A binder at this site on an alpha/beta fold hydrolase has to deal with two kinds of chemistry at once. Loops present tryptophans among acidic and basic side chains, while an adjoining helix presents proline, methionine and arginine, so nonpolar surface must be covered without leaving nearby charges buried and unpaired. All structures and binding effects described here were computed, and however reasonable they seem, none was measured.

Target sequence: MKEEYKKWYSPTLGKDMEMLVYGHYGTPLIIFPTTLGRFYESRDFKLIESARHLVNEGKVKIYCPDTINDLSWYNKGIHPADRVKNHIVFEQFIKDEVVDAIRHEYGIDKVAVGGASFGGYSAANFAFKNPHLVSHLISMSGSFDIRSFMDGHYDDNVYFNNPVDYLHNSDNPELWNLKITLGYGEWDICKDANLALSNILSSKNIPHWLDERRWAEHDWPLWRMMFPDYISKL

Starting design, an 82-residue minibinder: MEDYGLEELFDEESLEEIEEFLEYLEENIEFWIESGEGEDLINSMFRFAQEMASRQKNKDQAEAAAKLFPFLLEKAAEVLSR

The two are predicted to dock like this:
């Protein structure tokens, strides 16, 4: 399987950023790490390996950028308002330095995004705010309410980065063209979060696949089974 | 199931779900093993046995769990030996 390591200075973030890229051809897919995971998390937990045959066949080209979650959502040393502001800068980095580079390299308008757990939030928030840039959303055991990171703080930046809040009022026509997959396990701690997001999407007649996997927990074994299934439909 | 007394320990709805879980094991066990997920498969069988036993309101739940888990391990071993 072709693997490429990239490192560059991000003018948006003002620091060096790293990314792993897998494959040679296919739908470009950006996979966001979980929680405090790094750009190599999907390699180390064998998520990429679970899709080796699809990567080698040229179905998908997978981009695993690093995050700044340690400087944003998980930075308890800064005010909650600054945690969400730092995430907005991270999303601008993804848009300008990852998505736009892919779009220009391949002459395409849209990319796929996805991730597991908190990576599902990162993917969903990006996709719902930028449906003109995103063809597919693949969330595996995602969560979609970041208020737990805010210590009770709430402002417009929190609202516009909390899908369970803003999606009710979203009317961008491209949202109805987004191919949405919400995978979760029967015993998944995020089960209720996926049901809640699905209810909002359904209330707006936004098509989506709500895929419950029986007898499965919030863990990498579940995501390694889901991932090749979901990628095969790209 | 008869050798383990499961029909006496589980209601019919649960016996149907046990059969569905056995079909799931047969279809997926080689994937779990080849991907290095053998420990997680064992944990899933244990959790399944506890969950099904907890649903038995008029039966011995401790015995139900204690009988179902070894039965699932035996069935997994049978599939792997094929």
């Amino acid at each position: 399987m072709k693997e490429e390591y990239k490192k560059w200075y991000s003018p948006t973030l003002g620091k060096d950023m790293e990314m792993l890229v897998y494959g040679h051809y296919g739908t470009p897919l950006i996979i966001f790490p979980t929680t405090l995971g790094r750009f190599y998390e999907s390699r180390d937990f064998k998520l990429i390996e679970s899709a080796r045959h699809l990567v080698n066949e040229g179905k998908v080209k997978i981009y695993c950028p690093d995050t700044i979650n340690d400087l944003s959502w998980y930075n308890k040393g800064i005010h909650p308002a600054d945690r969400v502001k730092n995430h907005i800068v991270f999303e601008q980095f993804i848009k300008d330095e990852v998505v736009d580079a892919i779009r220009h390299e391949y002459g395409i308008d849209k990319v796929a995004v996805g991730g597991a757990s908190f990576g599902g939030y990162s993917a969903a928030n990006f996709a719902f705010k930028n449906p003109h840039l995103v063809s597919h959303l693949i969330s595996m055991s995602g969560s979609f309410d970041i208020r737990s990171f805010m210590d009770g703080h709430y402002d417009d930046n929190v609202y516009f980065n909390n899908p369970v809040d803003y999606l009710h009022n979203s009317d961008n026509p491209e949202l109805w063209n987004l191919k949405i997959t919400l995978g979760y396990g029967e015993w998944d701690i995020c089960k209720d979060a996926n049901l809640a997001l699905s209810n909002i999407l359904s209330s707006k007649n936004i098509p989506h696949w709500l895929d419950e996997r029986r007898w499965a927990e919030h863990d990498w074994p579940l995501w390694r089974m889901m991932f090749p299934d979901y990628i095969s439909k790209l | 199931m008869e050798d383990y007394g499961l029909e006496e320990l589980f209601d019919e709805e649960s016996l149907e779900e046990i059969e569905e879980f056995l079909e799931y094991l047969e279809e997926n066990i080689e994937f779990w093993i080849e991907s290095g997920e053998g420990e997680d498969l064992i944990n899933s069988m244990f959790r399944f046995a506890q969950e099904m036993a907890s649903r038995q309101k008029n039966k011995d739940q401790a015995e139900a769990a204690a009988k179902l888990f070894p039965f699932l391990l035996e069935k997994a071993a049978e599939v792997l030996s094929r």

The binder met the target with its first two helices. Each mutant was made from, and compared with, the best design at that point, called the parent.

## Mutant 1: R47N

Arg47, in binder helix 2, lay against target Trp187 and Glu217 and formed a salt bridge with the latter. Changing it to asparagine gave a mutant that underperformed in silico, and the starting design remained the parent. The mutant could not be placed reliably on the target. A short, neutral amide probably lacked both the reach to cover the tryptophan and the charge to pair with the glutamate.

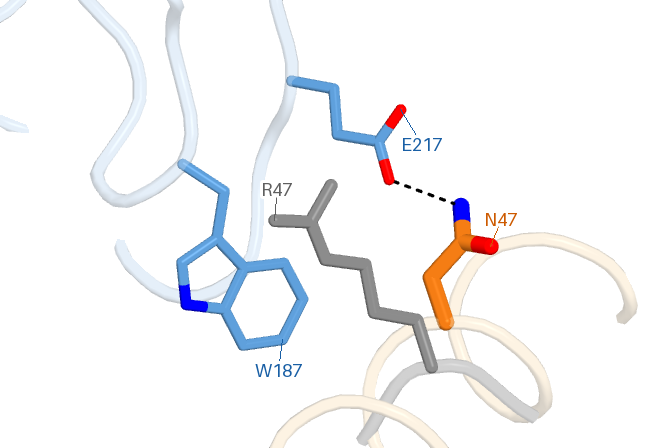
R47N beside target Trp187 and Glu217, with the old side chain in gray, the new one in orange and target residues in blue. Here and below, any dashes link polar atoms that lie close in one sampled model; only those that persist from model to model count as bonds in the text.

## Mutant 2: E20D+F31W

Both substitutions fell in binder helix 1, where Glu20 paired with target Arg214 and rested on Trp215, and Phe31 touched target Met225. In silico the mutant was about level with the parent, and it was not kept. Asp20 preserved both contacts despite being a methylene shorter, while Trp31 reached target Arg224 as well as Met225. Either both changes were tolerated or their effects cancelled.

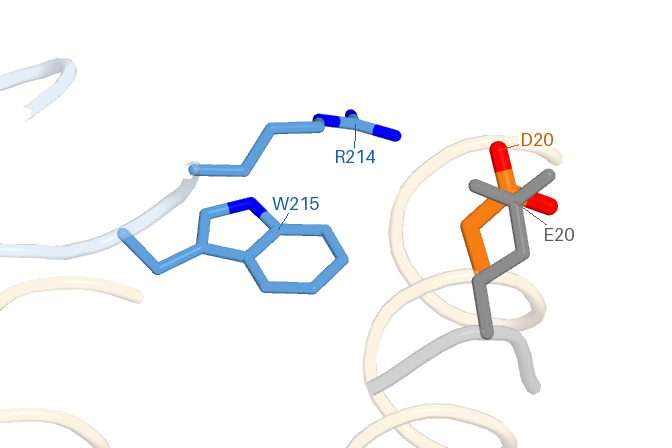
E20D with target Arg214 and Trp215.

## Mutant 3: R47K

Lysine replaced binder Arg47, the neighbor of target Trp187 and salt-bridge partner of Glu217. Predicted performance was essentially unchanged, so the parent stayed. Lys47 made the same contacts, salt bridge included, which suggested that a long, positively charged side chain mattered more than the guanidinium group itself.

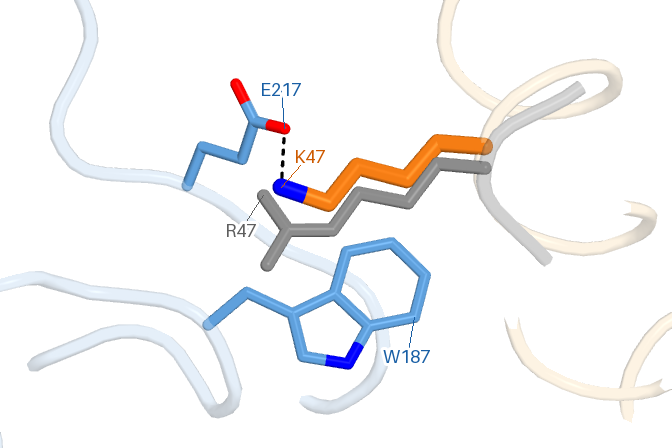
R47K with target Trp187 and Glu217.

## Mutant 4: F31W+S44I

Binder Phe31 sat against target Met225, while Ser44, in helix 2, only grazed target Trp187 and Trp215. Together the substitutions outperformed the parent in silico, and both were carried forward.

Trp31 still lay on Met225 and Ile44 still only brushed the tryptophans, so the contacts did not explain the gain. A nonpolar side chain may have suited the aromatic surroundings of position 44 better than a hydroxyl, but neither substitution was tested alone.

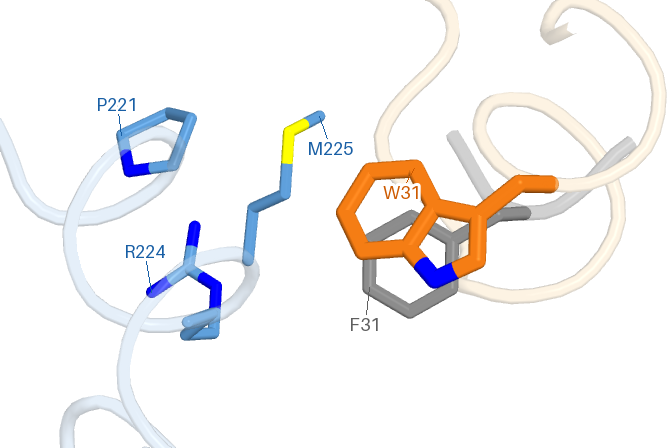
F31W with target Pro221, Arg224 and Met225.

## Mutant 5: E20P+F21Y

The adjacent binder residues Glu20 and Phe21 both contacted target Trp215, and Glu20 also formed a salt bridge with target Arg214. This mutant underperformed by a wide margin in silico and was dropped. No dependable model of the complex emerged. Proline removes the charge and a backbone hydrogen bond, so it may have distorted helix 1, while the tyrosine hydroxyl may have been hard to accommodate near Trp215. The two effects could not be separated.

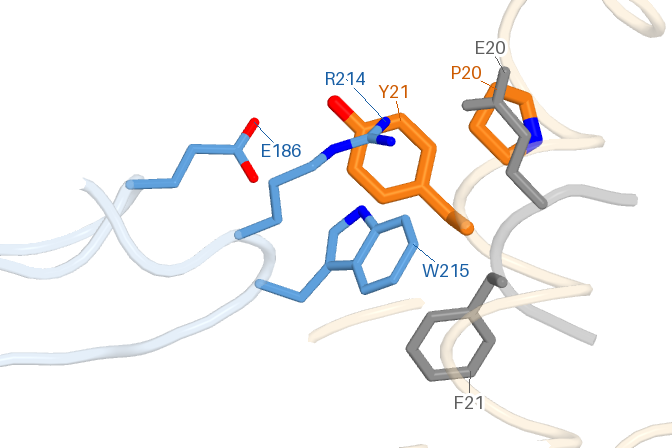
E20P+F21Y laid onto the parent's pose, with target Glu186, Arg214 and Trp215.

## Mutant 6: E17S

Glu17 of binder helix 1 had mixed surroundings: a salt bridge to target Arg214, a hydrogen bond to Trp215 and the like charge of Glu186 close by. With serine there, the design underperformed in silico, and glutamate was retained. Ser17 made only glancing contact with Trp215. The two lost polar interactions were apparently worth more than any relief from repulsion by Glu186.

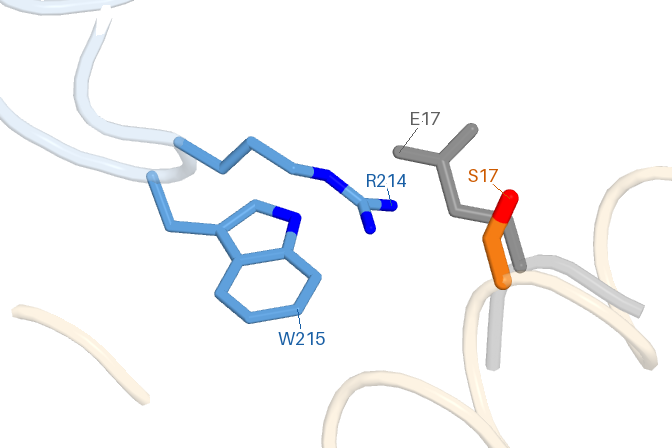
E17S with target Arg214 and Trp215.

## Mutant 7: Y24Q+E37D

Binder Tyr24, in helix 1, leaned on target Trp215, and binder Glu37, in helix 2, touched target Pro221 and paired with Arg224. The double substitution underperformed in silico and was set aside.

Gln24 and Asp37 kept those partners. Elsewhere, binder Glu17 lost its salt bridge to target Arg214 and settled against Trp215, while binder Arg55 gained a salt bridge to target Glu186. Losing an aromatic ring beside Trp215, or the Glu17 pairing, could have been the cost, although neither substitution could be singled out.

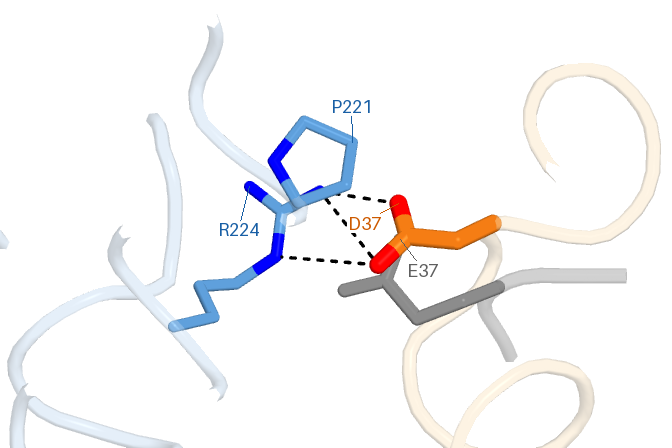
E37D with target Pro221 and Arg224.

## Mutant 8: F21H+F48L

Two binder phenylalanines were replaced: Phe21, which met target Trp215 from helix 1, and Phe48, which met both Trp187 and Trp215 from helix 2. The result underperformed heavily in silico, leaving the parent in place. Its position on the target was too uncertain for contacts to be assigned. Histidine is more polar than phenylalanine and leucine has no flat ring, so together they probably weakened the nonpolar cover over the tryptophans.

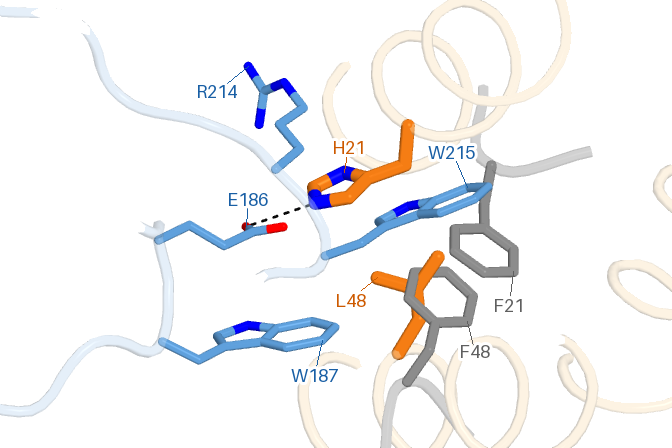
F21H+F48L with target Glu186, Trp187, Arg214 and Trp215.

## Mutant 9: I44N+R47Y

In binder helix 2, Ile44 lightly touched target Trp187 and Trp215, and Arg47 engaged target Trp187 and Glu217. In silico, this pair of substitutions underperformed the parent and went no further.

Asn44 made a hydrogen bond to the backbone of Trp215, and binder Trp31 gained contact with target Arg224. Tyr47 stayed against Trp187 but no longer engaged Glu217. The new contacts plausibly failed to repay the missing salt bridge, though a polar residue at position 44 may have had its own cost.

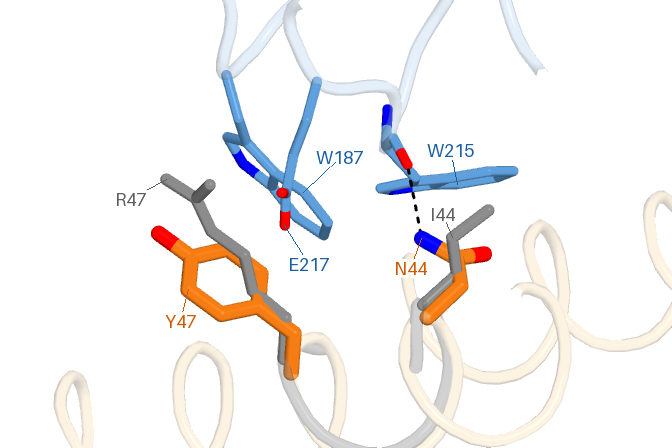
I44N+R47Y with target Trp187, Trp215 and Glu217.

## Mutant 10: W32V+D40L

Trp32 of binder helix 1 covered target Pro221 and Met225. Asp40 of helix 2 also touched Pro221, but sat near the negative charge of target Asp219. Replacing both led the design to underperform in silico, so neither change was kept.

Leu40 held the Pro221 contact without the like charge, whereas Val32 had no lasting contact with the target. Valine was probably too small to span the surface that tryptophan had covered, and any benefit from Leu40 was hidden in the pair.

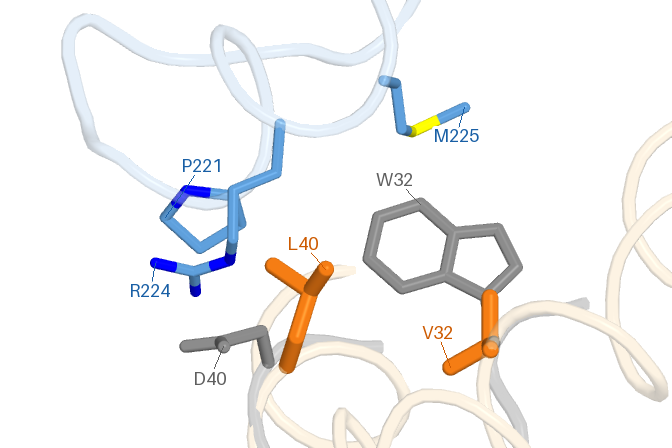
W32V+D40L with target Pro221, Arg224 and Met225.

## Mutant 11: E20L+R47W

Hydrophobic residues replaced binder Glu20 and Arg47, which formed salt bridges with target Arg214 and Glu217 and rested on Trp215 and Trp187, respectively. The mutant greatly underperformed in silico and was discarded. The prediction gave no trustworthy bound arrangement. Both salt bridges were necessarily gone, and extra nonpolar bulk seemed a poor substitute where the target's tryptophans lay next to charges.

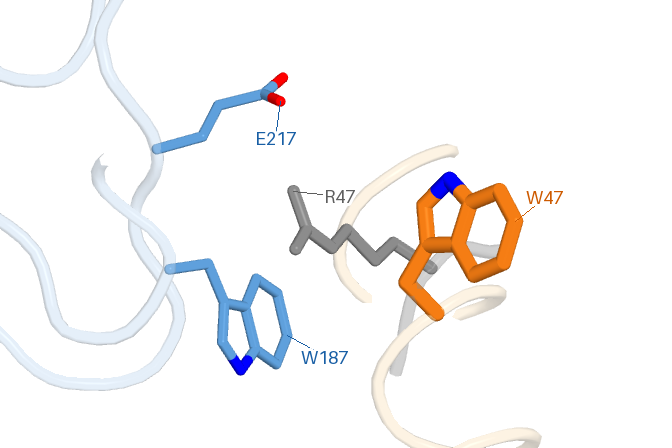
R47W with target Trp187 and Glu217.

## Mutant 12: R47K

Lysine was tried again in place of binder Arg47, which still contacted target Trp187 and Glu217 in the parent carrying F31W+S44I. It roughly matched that parent in silico, and arginine stayed. Lys47 again touched both residues and kept the salt bridge, supporting the inference that either long cation could serve.

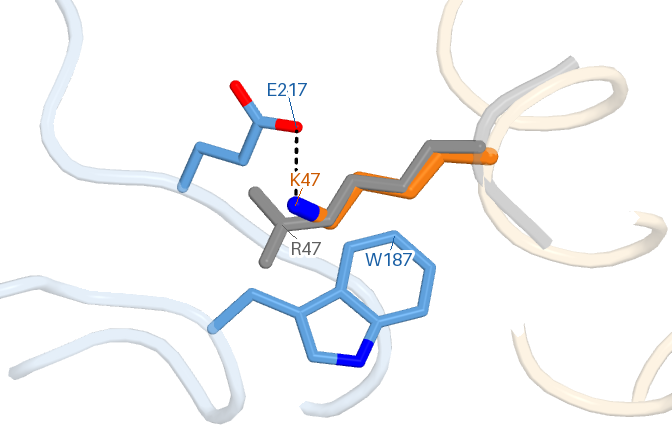
R47K next to target Trp187 and Glu217.

## Mutant 13: R47Q+F48E

Binder Arg47 and Phe48 shared target Trp187, with Arg47 also pairing with Glu217 and Phe48 also lying on Trp215. Underperformance in silico was severe, and the parent was retained. The complex could not be modelled with confidence. Glutamine removed a positive charge while glutamate put a negative one in place of an aromatic ring, a combination likely to suit neither the tryptophans nor the acidic Glu217.

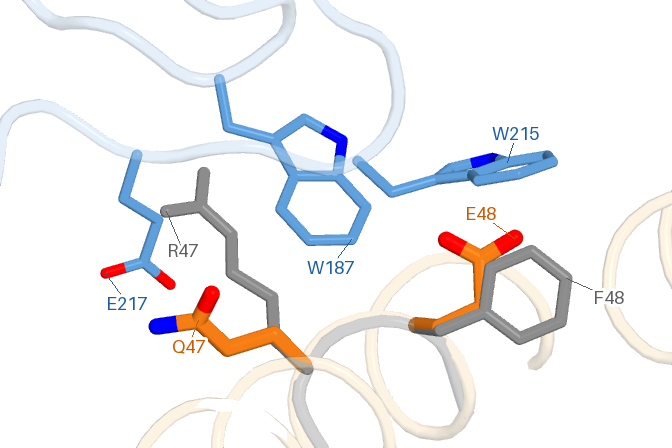
R47Q+F48E laid onto the parent's pose, with target Trp187, Trp215 and Glu217.

## Mutant 14: I44L+R47P

These substitutions replaced binder Ile44, at the fringe of target Trp187 and Trp215, and binder Arg47, which contacted Trp187 and paired with Glu217. The mutant underperformed in silico and was not carried forward.

Leu44 made no consistent target contact. Pro47 still touched Glu217 but lost both the salt bridge and Trp187, while binder Asn43 came against target Pro221. Those losses and proline's tendency to disrupt helices offered a likely explanation, with the share of Leu44 unknown.

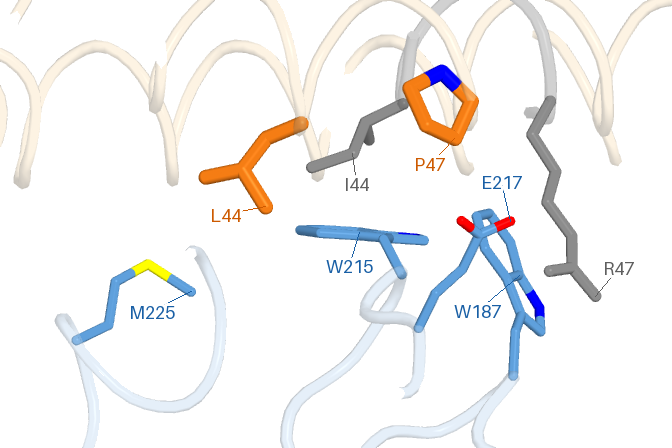
I44L+R47P with target Trp187, Trp215, Glu217 and Met225.

## Mutant 15: F21L+E51M

Binder Phe21 lay against target Trp215, and Glu51, in helix 2, only just reached target Trp187. The parent was kept after this combination underperformed in silico. Leu21 remained on Trp215 and Met51 made fuller contact with Trp187, so the contacts alone did not account for the decline. Leucine may have fitted the indole less well than a ring did, or the loss of the Glu51 charge may have mattered.

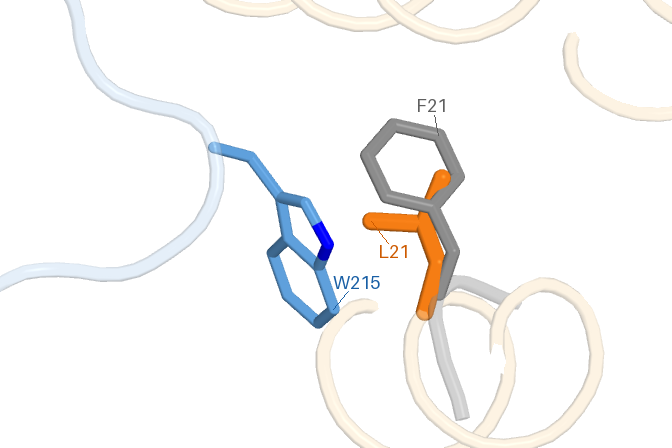
F21L with target Trp215.

## Mutant 16: S35N+E37D

Ser35 of binder helix 1 had no persistent contact with the target, while binder Glu37 touched target Pro221 and paired with Arg224. This mutant outperformed the parent in silico and took its place.

Asn35 formed a backbone hydrogen bond with Arg224, and binder Trp31 also came against that arginine. Asp37 kept the salt bridge but sat near target Asp219, and both it and binder Asp40 lost contact with Pro221. Fuller engagement of Arg224 may have outweighed these costs. E37D had also been part of mutant 7, which underperformed, so it could not be called favorable by itself, and S35N was never tested alone.

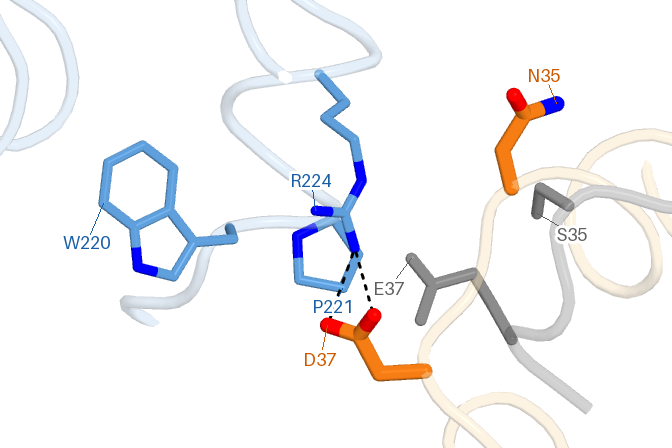
S35N+E37D with target Trp220, Pro221 and Arg224, the earlier binder laid onto the mutant's pose.

## Mutant 17: W31Q

Glutamine replaced binder Trp31, which now lay against target Arg224 and Met225. In silico the single substitution outperformed the parent, and it was kept.

Gln31 retained only Met225, but several other binder residues adjusted. Asn28 reached Met225, Asp40 regained target Pro221, and Asp37 was no longer close to target Asp219. Asn35 exchanged its hydrogen bond with Arg224 for a packing contact. The slimmer, flexible side chain probably let this end of the binder seat more comfortably on the target helix.

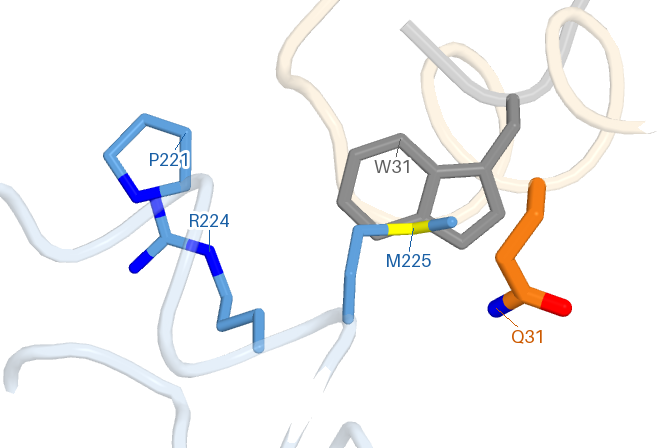
W31Q with target Pro221, Arg224 and Met225.

## The resulting design

Mutant 17 was the best overall. It differed from the starting design by F31Q+S35N+E37D+S44I, far outperformed it in silico and had a confidently predicted interface.

Final sequence: MEDYGLEELFDEESLEEIEEFLEYLEENIEQWIENGDGEDLINIMFRFAQEMASRQKNKDQAEAAAKLFPFLLEKAAEVLSR

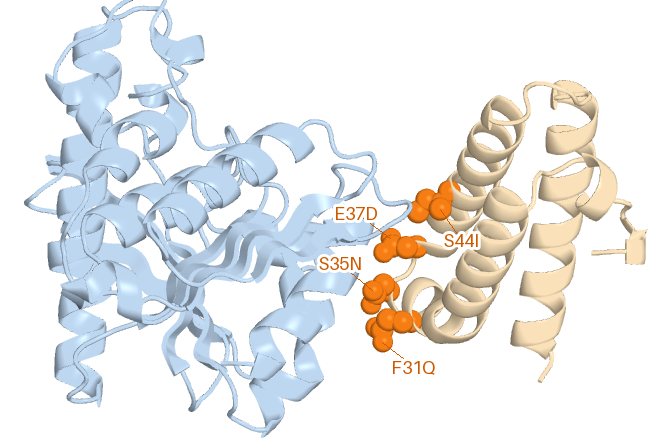
The whole final complex, with the target in pale blue, the binder in pale orange and the side chains changed by F31Q+S35N+E37D+S44I as orange spheres.

## What the predictions favored

Around the target's loops, the predictions favored aromatic cover bordered by complementary charges. Binder Phe21, Tyr24 and Phe48 gathered on target Trp215, and every mutant that changed one of them underperformed, although each carried two substitutions. Acids at binder positions 17 and 20 paired with target Arg214, and aspartate appeared acceptable at 20. Position 47 did best with a long cation, arginine or lysine, able to lie along target Trp187 and pair with Glu217.

At the target's helix, the favored arrangement had binder Trp32 over Pro221 and Met225, with Asn35 and an acid at position 37 engaging target Arg224. Bulk was not always an advantage, since glutamine outperformed tryptophan at binder position 31. Isoleucine was retained at binder position 44, though its own contribution remained unresolved.

The predictions argued against shortening binder Glu17 to serine or removing the charge at position 47. On the less direct evidence of double mutants, they also disfavored proline within either interface helix and smaller or more polar replacements for Phe21, Tyr24, Trp32 and Phe48.